Recognition of a bacterial nucleotidyltransferase domain by a nanobody

A phenylalanine on a helix of the target, a bacterial nucleotidyltransferase domain-containing protein, meets side chains from all three binding loops (CDRs) of the starting nanobody and from its framework. The structures described here are predicted, and every outcome is computed from their interfaces rather than measured.

Target sequence: MNIAKSKIKRRKSSVFRYKVIRKIRERISEYRPDKVYLFGSYARGEADELSDIDLVVIKETGEAFFDRIRHILKILDLNRAVDVLVYTPLEFQEMLQRENAFAEMILEEGILIYGR

Starting nanobody: QVQLVESGGGSVQAGGSLRLSCAASGVEGEFQFMGWFRQAPGKQREFVAAIHLTYGFAYYADSVKGRFTITRDNAKNTMYLQMDSLKPEDTAVYYCNAIELGPGGEMEDYWGQGTQVTVSS

Backbone model:
């Protein structure tokens, strides 16, 4: 557990060296999500300028699944591909309770870039 | 350009099963998602299921959870919807949908022509 805790703290600090990640954090505040996780190559420290940006957003919302994604992409307005998924807190909690492999990967590899 | 072709629709009795297919062609970019919507007579089109094509995560409408399974055959560029324990309320035209994320961050929707599913009592 100490290794996982250290990795999360280090990767969170390291990922903010990327201008695009700082911009995401700034712009996503308009949406007022509970949490935003960065995952994929950026979170692993393997990203370059060609890498996709991968996000999971936790937000209470009544929007339909794809409309949530359209909403975030409009807010971010980054002129590059962002692969984002939006779950309500209950949806993500249910995924974890069912040991969903994707949700577990987000907790294991993801870096919290917004929220607590 | 991009074409989505559904197949597998038909008529079954309640409690039966059907498997829908959606074959995609003409793709220059990468789809991030594929999914299914349905529209019953006199109702608005509603979301059924979606799958993320890189990570394989599936998301389902509450009305179909536990009965429907969305999958992808990576080798055939084809998505499937396995529909078990069908109810008369599942009667609708089912539409395949695909979402491409462009380099500018825009979502682009593609739709199939629809396939009829009829579930009789």
């Amino acid at each position: 557990m100490n290794i996982a805790k250290s990795k999360i703290k280090r990767r969170k600090s390291s990922v903010f060296r990327y201008k695009v990640i700082r911009k995401i954090r700034e712009r996503i505040s308009e949406y007022r999500p509970d949490k935003v996780y960065l995952f994929g190559s950026y979170a692993r420290g393997e990203a370059d300028e060609l890498s996709d940006i991968d996000l999971v957003v936790i937000k209470e919302t009544g929007e339909a699944f794809f409309d949530r994604i359209r909403h975030i992409l409009k807010i971010l307005d980054l002129n590059r591909a962002v692969d984002v998924l939006v779950y309500t807190p209950l949806e993500f909690q249910e995924m974890l309770q069912r040991e969903n492999a994707f949700a577990e990967m987000i907790l294991e590899e993801g870096i919290l870039i917004y929220g607590r | 350009q991009v074409q989505l072709v559904e197949s597998g629709g038909g008529s079954v009795q309640a409690g039966g099963s059907l498997r829908l297919s959606c074959a995609a062609s003409g793709v220059e970019g990468e789809f991030q998602f594929m999914g299914w919507f349905r529209q019953a007579p006199g109702k608005q089109r509603e979301f059924v299921a979606a799958i993320h094509l890189t990570y394989g995560f599936a998301y389902y409408a509450d009305s179909v959870k536990g009965r429907f399974t969305i999958t992808r055959d990576n080798a055939k560029n084809t998505m499937y919807l396995q529909m078990d324990s069908l109810k008369p309320e599942d009667t609708a035209v089912y539409y395949c949908n695909a979402i491409e994320l462009g380099p500018g961050g825009e979502m682009e929707d593609y739709w199939g022509q629809g396939t009829q599913v009829t579930v009789s009592s």

Numbering runs sequentially along each chain, and residues belong to the nanobody unless marked as the target's. That phenylalanine, target F66, forms a nonpolar patch with target F65, I69 and L85, bordered by charged side chains.

The first mutant carries G104F and M107F in CDR3, where G104 grazes target N79 and R80 and M107 lies against target I69, R70 and L73. It comes out behind the starting design in the prediction. F107 loses target I69, suggesting that a rigid ring follows this helix less well than flexible methionine, while F104 makes only glancing contact.

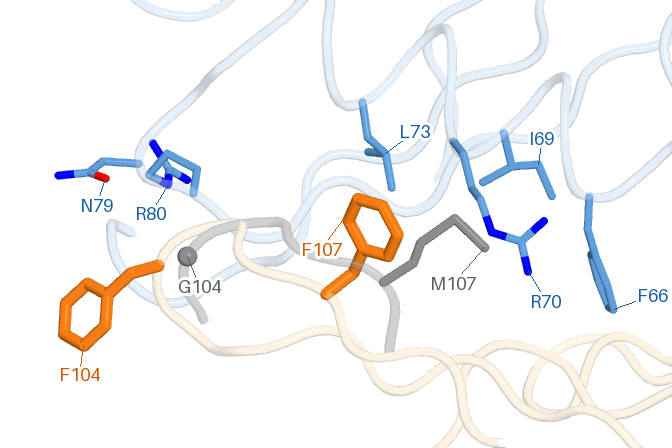
M107F and G104F beside target I69, R70, L73, N79 and R80, with old side chains gray, new ones orange and target residues blue. Dashes in these pictures mark polar contacts in a single prediction; the text follows the consensus of the predictions, so the two can differ.

G102T and G104R replace two CDR3 glycines that skim the target loop from N79 to A81. The prediction puts this mutant ahead, and it becomes the current lead. Backbone hydrogen bonds now join R104 to target R80 and P103 to target A81. Removing flexible glycines may help the main chains pair.

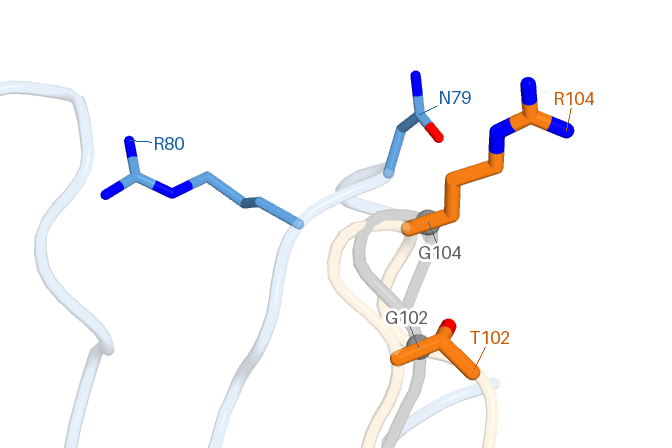
G104R and G102T with target N79 and R80.

In CDR2, F57W enlarges a ring resting on target L85, Y87 and F102. Y59F accompanies it, altering a tyrosine that touches target F65 and hydrogen-bonds to target R68 and E91. The pair comes out far behind in the prediction. Both bonds disappear with the hydroxyl, and neighboring A50 and Y55 each lose a contact, so either lost bonding or disturbed packing could be responsible.

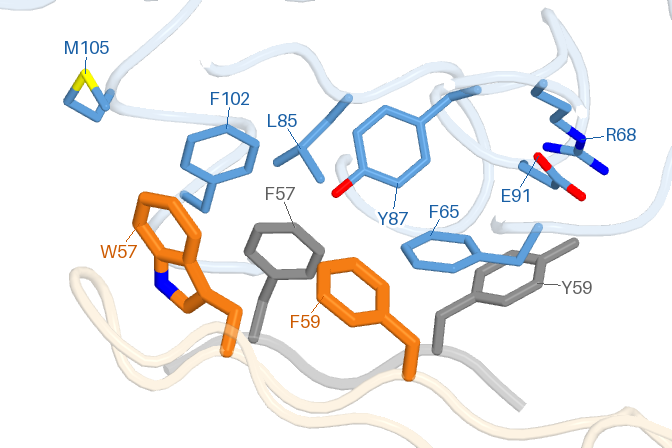
Y59F and F57W among target F65, R68, L85, Y87, E91 and F102.

I99F and T102S change CDR3 residues that respectively press on target F66 and brush target A81. This mutant falls far behind the current lead in the prediction. The contact partners stay the same and offer no explanation.

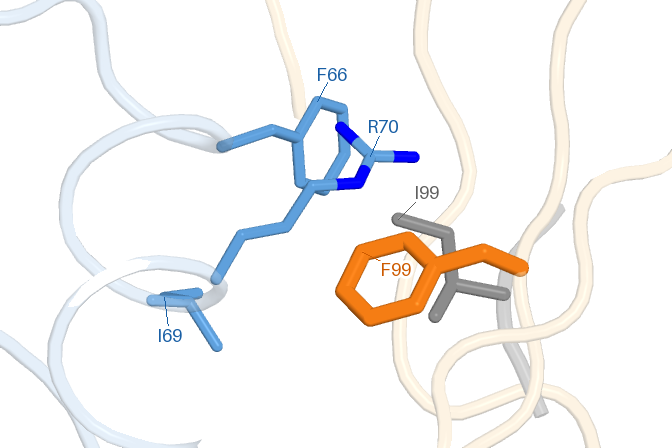
I99F beside target F66, I69 and R70.

L101H replaces a leucine lying along target A81, V82 and D83, while G105L adds bulk where CDR3 skims target L73, R80 and A81. The prediction leaves the mutant far behind, without a reliable bound arrangement. A polar ring may suit the leucine's site poorly, or the loop may need glycine's flexibility.

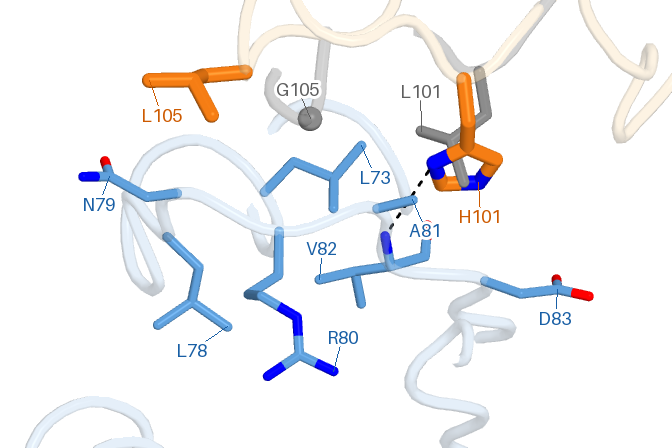
L101H and G105L near target L73 and the stretch from L78 to D83.

Next, P103K removes the proline whose backbone bonds to target A81, and D109Y removes the CDR3 acid paired with target R70. Together they come out far behind in the prediction. No dependable complex emerges, though lost charge pairing and a looser loop are both plausible causes.

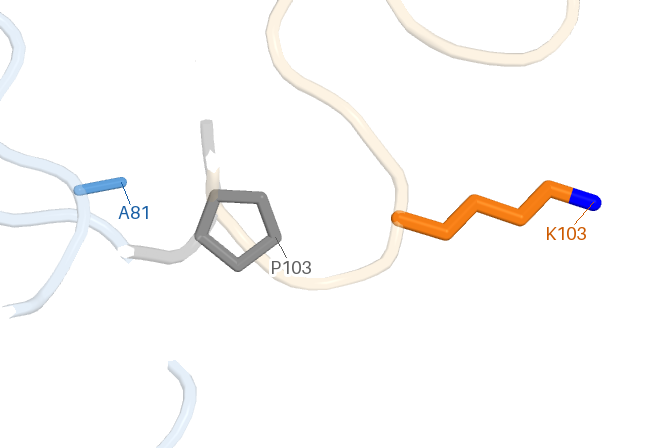
P103K near target A81, laid onto the earlier design's pose.

A58P alters a CDR2 residue with no stable target contact, and D109E lengthens the acid facing target R70. This mutant comes out ahead in the prediction, and both substitutions join the current lead. The salt bridge persists, although L101 and M107 shed some packing. Glutamate may reach the arginine more comfortably, or proline may stiffen CDR2; the contacts do not settle it.

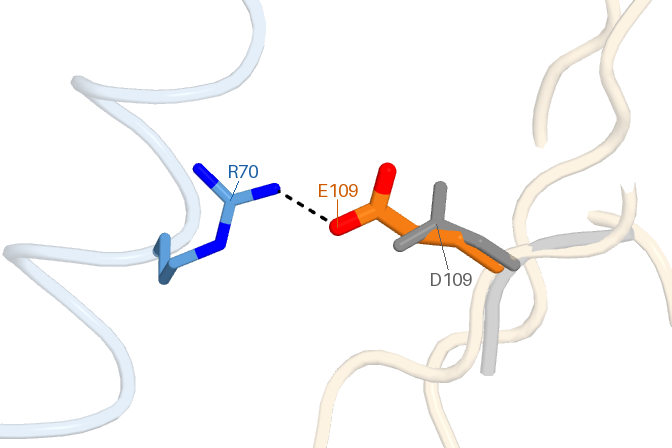
D109E opposite target R70.

F33M replaces the CDR1 ring spanning target F65, F66, I69 and L85, and I99K changes another partner of target F66. In the prediction the mutant lands far behind, its placement uncertain. Giving up a broad ring while bringing a charge to a nonpolar patch is probably costly.

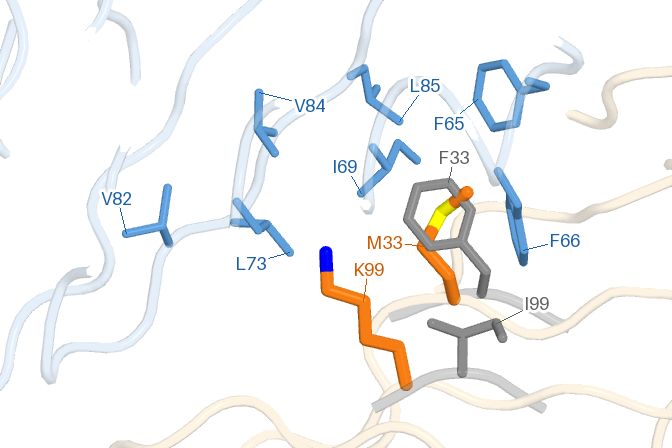
F33M and I99K with target F65, F66, I69 and L85.

Y59F returns with G105Y, removing the hydroxyl that bonds to target R68 and E91 and a glycine whose backbone now bonds to target R80. The result is far behind in the prediction, with no trustworthy picture of its contacts. Two setbacks involving Y59F suggest that the hydroxyl matters, though neither isolates it.

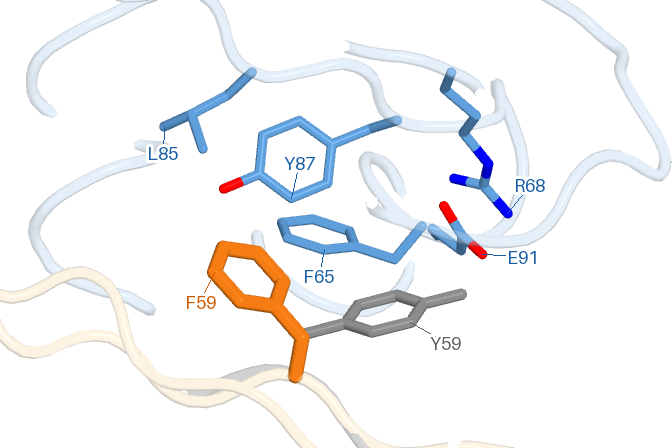
Y59F beside target F65, R68 and E91.

L101R and P103A change a leucine resting against target D83 and the proline that shares backbone bonds with target R80 and A81. This mutant comes out far behind in the prediction. R101 gains a salt bridge to target D52, but A103 loses both backbone bonds. The new charge pair apparently cannot offset the disruption of the loop.

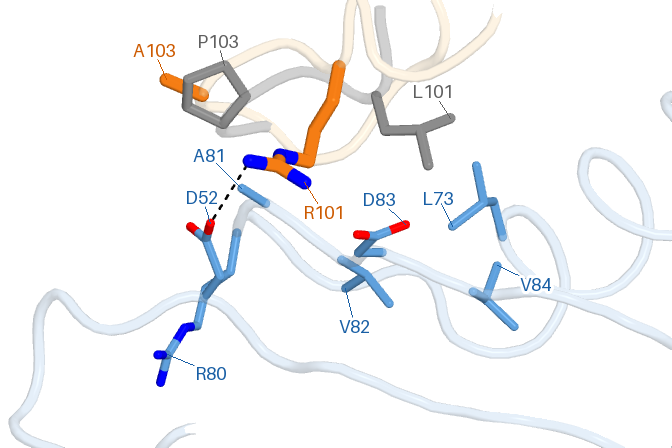
L101R and P103A among target D52, R80, A81 and D83.

F33H puts a smaller, polar ring in place of the one covering the target's nonpolar patch, and G105S adds a side chain at the backbone link to target R80. The prediction places the pair far behind. S105 adds hydrogen bonds to the backbone of target L78 and R80, but H33 loses target I69 and L85. Nonpolar coverage may be worth more here than extra polar bonds.

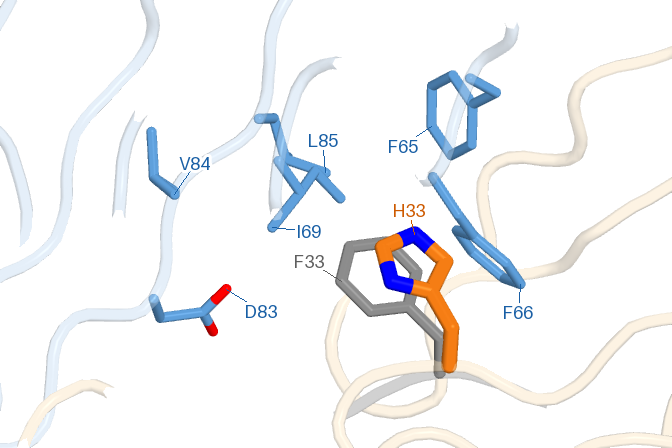
F33H with target F65, F66, I69 and L85.

E106Y and M107Y introduce tyrosines where E106 grazes target L73 and M107 rests on target I69 and R70. The mutant trails far behind in the prediction. Y107 hydrogen-bonds to target R70 and the backbone of target F66 but loses target I69, Y106 finds no steady partner, and G105 loses its backbone bond. As with M107F, a ring may fit this helix poorly.

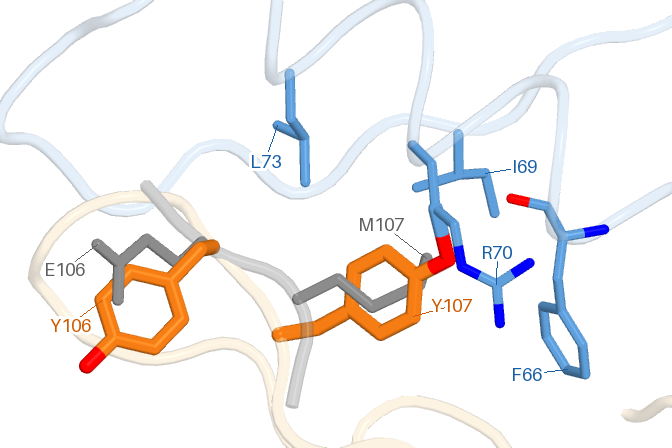
M107Y and E106Y beside target F66, I69, R70 and L73.

Y55E replaces a CDR2 ring lying against target F39 and F102, while E109P removes the partner of target R70. These come out far behind in the prediction, and the nanobody cannot be placed with confidence. An acid is an unlikely match for two phenylalanines, and proline cannot form a salt bridge.

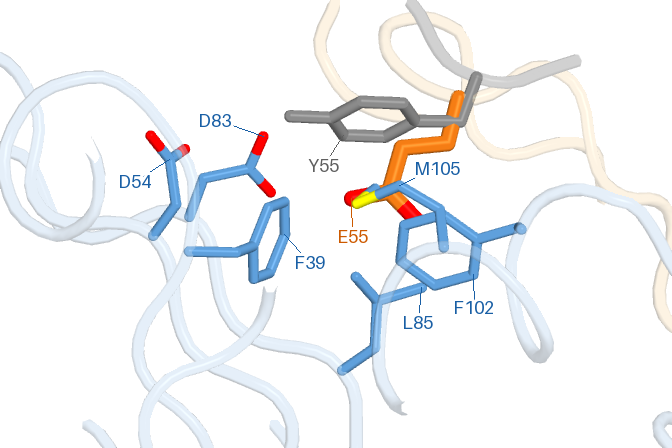
Y55E near target F39 and F102, laid onto the earlier design's pose.

Q32N and I99V each trim one carbon, from a CDR1 glutamine that just reaches target D83 and from the isoleucine on target F66. The mutant moves ahead in the prediction and becomes the current lead. N32 hydrogen-bonds to target D83, while V99 keeps its contact with target F66. The new bond is a plausible cause, though valine may also fit better.

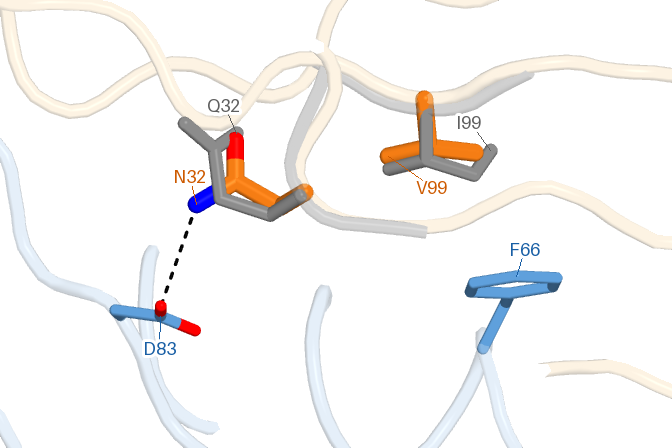
I99V and Q32N with target F66 and D83.

P103S and R104N exchange the proline bonded to target R80 and A81 and an arginine that now only brushes target L78, N79 and R80. They come out about level in the prediction, so the current lead stays. S103 retains the backbone bond to target R80 alone, and N104 remains peripheral, suggesting that neither original side chain is essential.

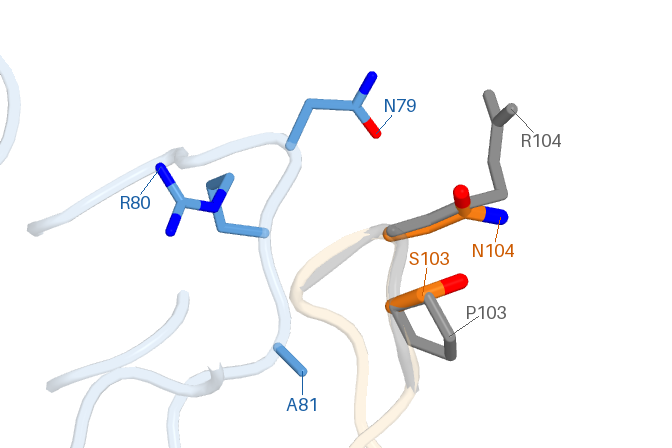
P103S and R104N along target N79, R80 and A81.

A50Y enlarges a small CDR2 residue tucked against target F65 and F66, and R104D reverses a charge at the edge of the target loop. The prediction puts this mutant far behind. D104 still makes little contact. Y50 touches both target phenylalanines, but F47 loses them and H52 loses its packing against target D83, as though tyrosine crowds out its neighbors.

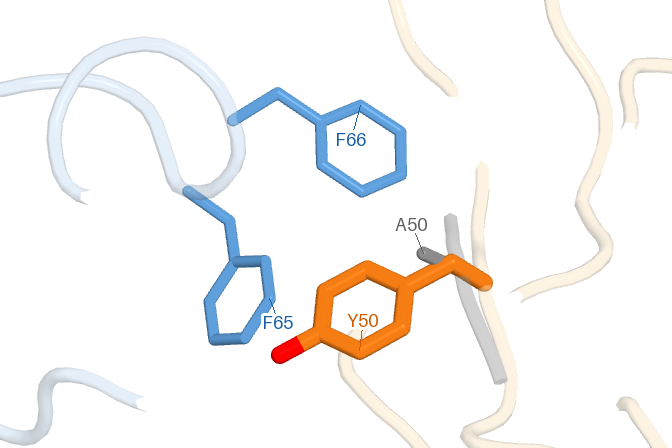
A50Y beside target F65 and F66.

The best design overall carries Q32N, A58P, I99V, G102T, G104R and D109E. It comes out far ahead of the start in the prediction, with a confidently modelled interface.

Final nanobody: QVQLVESGGGSVQAGGSLRLSCAASGVEGEFNFMGWFRQAPGKQREFVAAIHLTYGFPYYADSVKGRFTITRDNAKNTMYLQMDSLKPEDTAVYYCNAVELTPRGEMEEYWGQGTQVTVSS

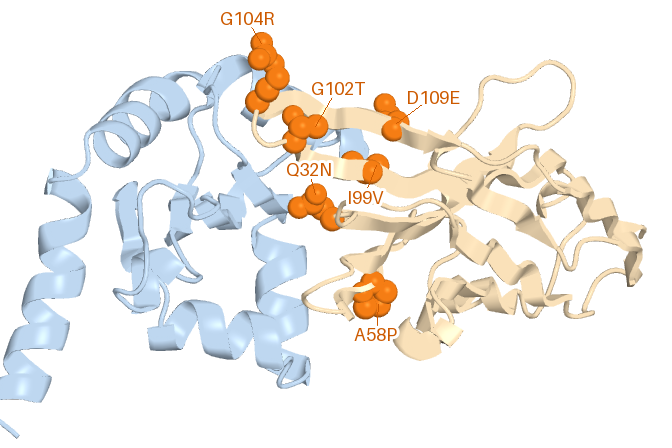
The whole final complex, with the target pale blue, the nanobody pale orange and side chains that differ from the start as orange spheres.

The predictions favor close nonpolar packing around target F65 and F66: aromatic F33, F37 and F47, a small residue at 50, and a compact aliphatic one at 99. Beside this core, L101 and flexible M107 cover target I69, and the rings of Y55 and F57 meet target F102. The favored polar partners are Y59 for target R68 and E91, N32 and H52 for target D83, and an acid at 109 for target R70, together with a CDR3 backbone that pairs with target R80 and A81.

Because the substitutions come in pairs, individual preferences remain inferences. The predictions nonetheless argue against rings at 50, 99 or 107, polar or charged replacements at 33, 55, 99 or 101, replacing G105, and adding new bonds at the expense of existing packing or backbone pairing.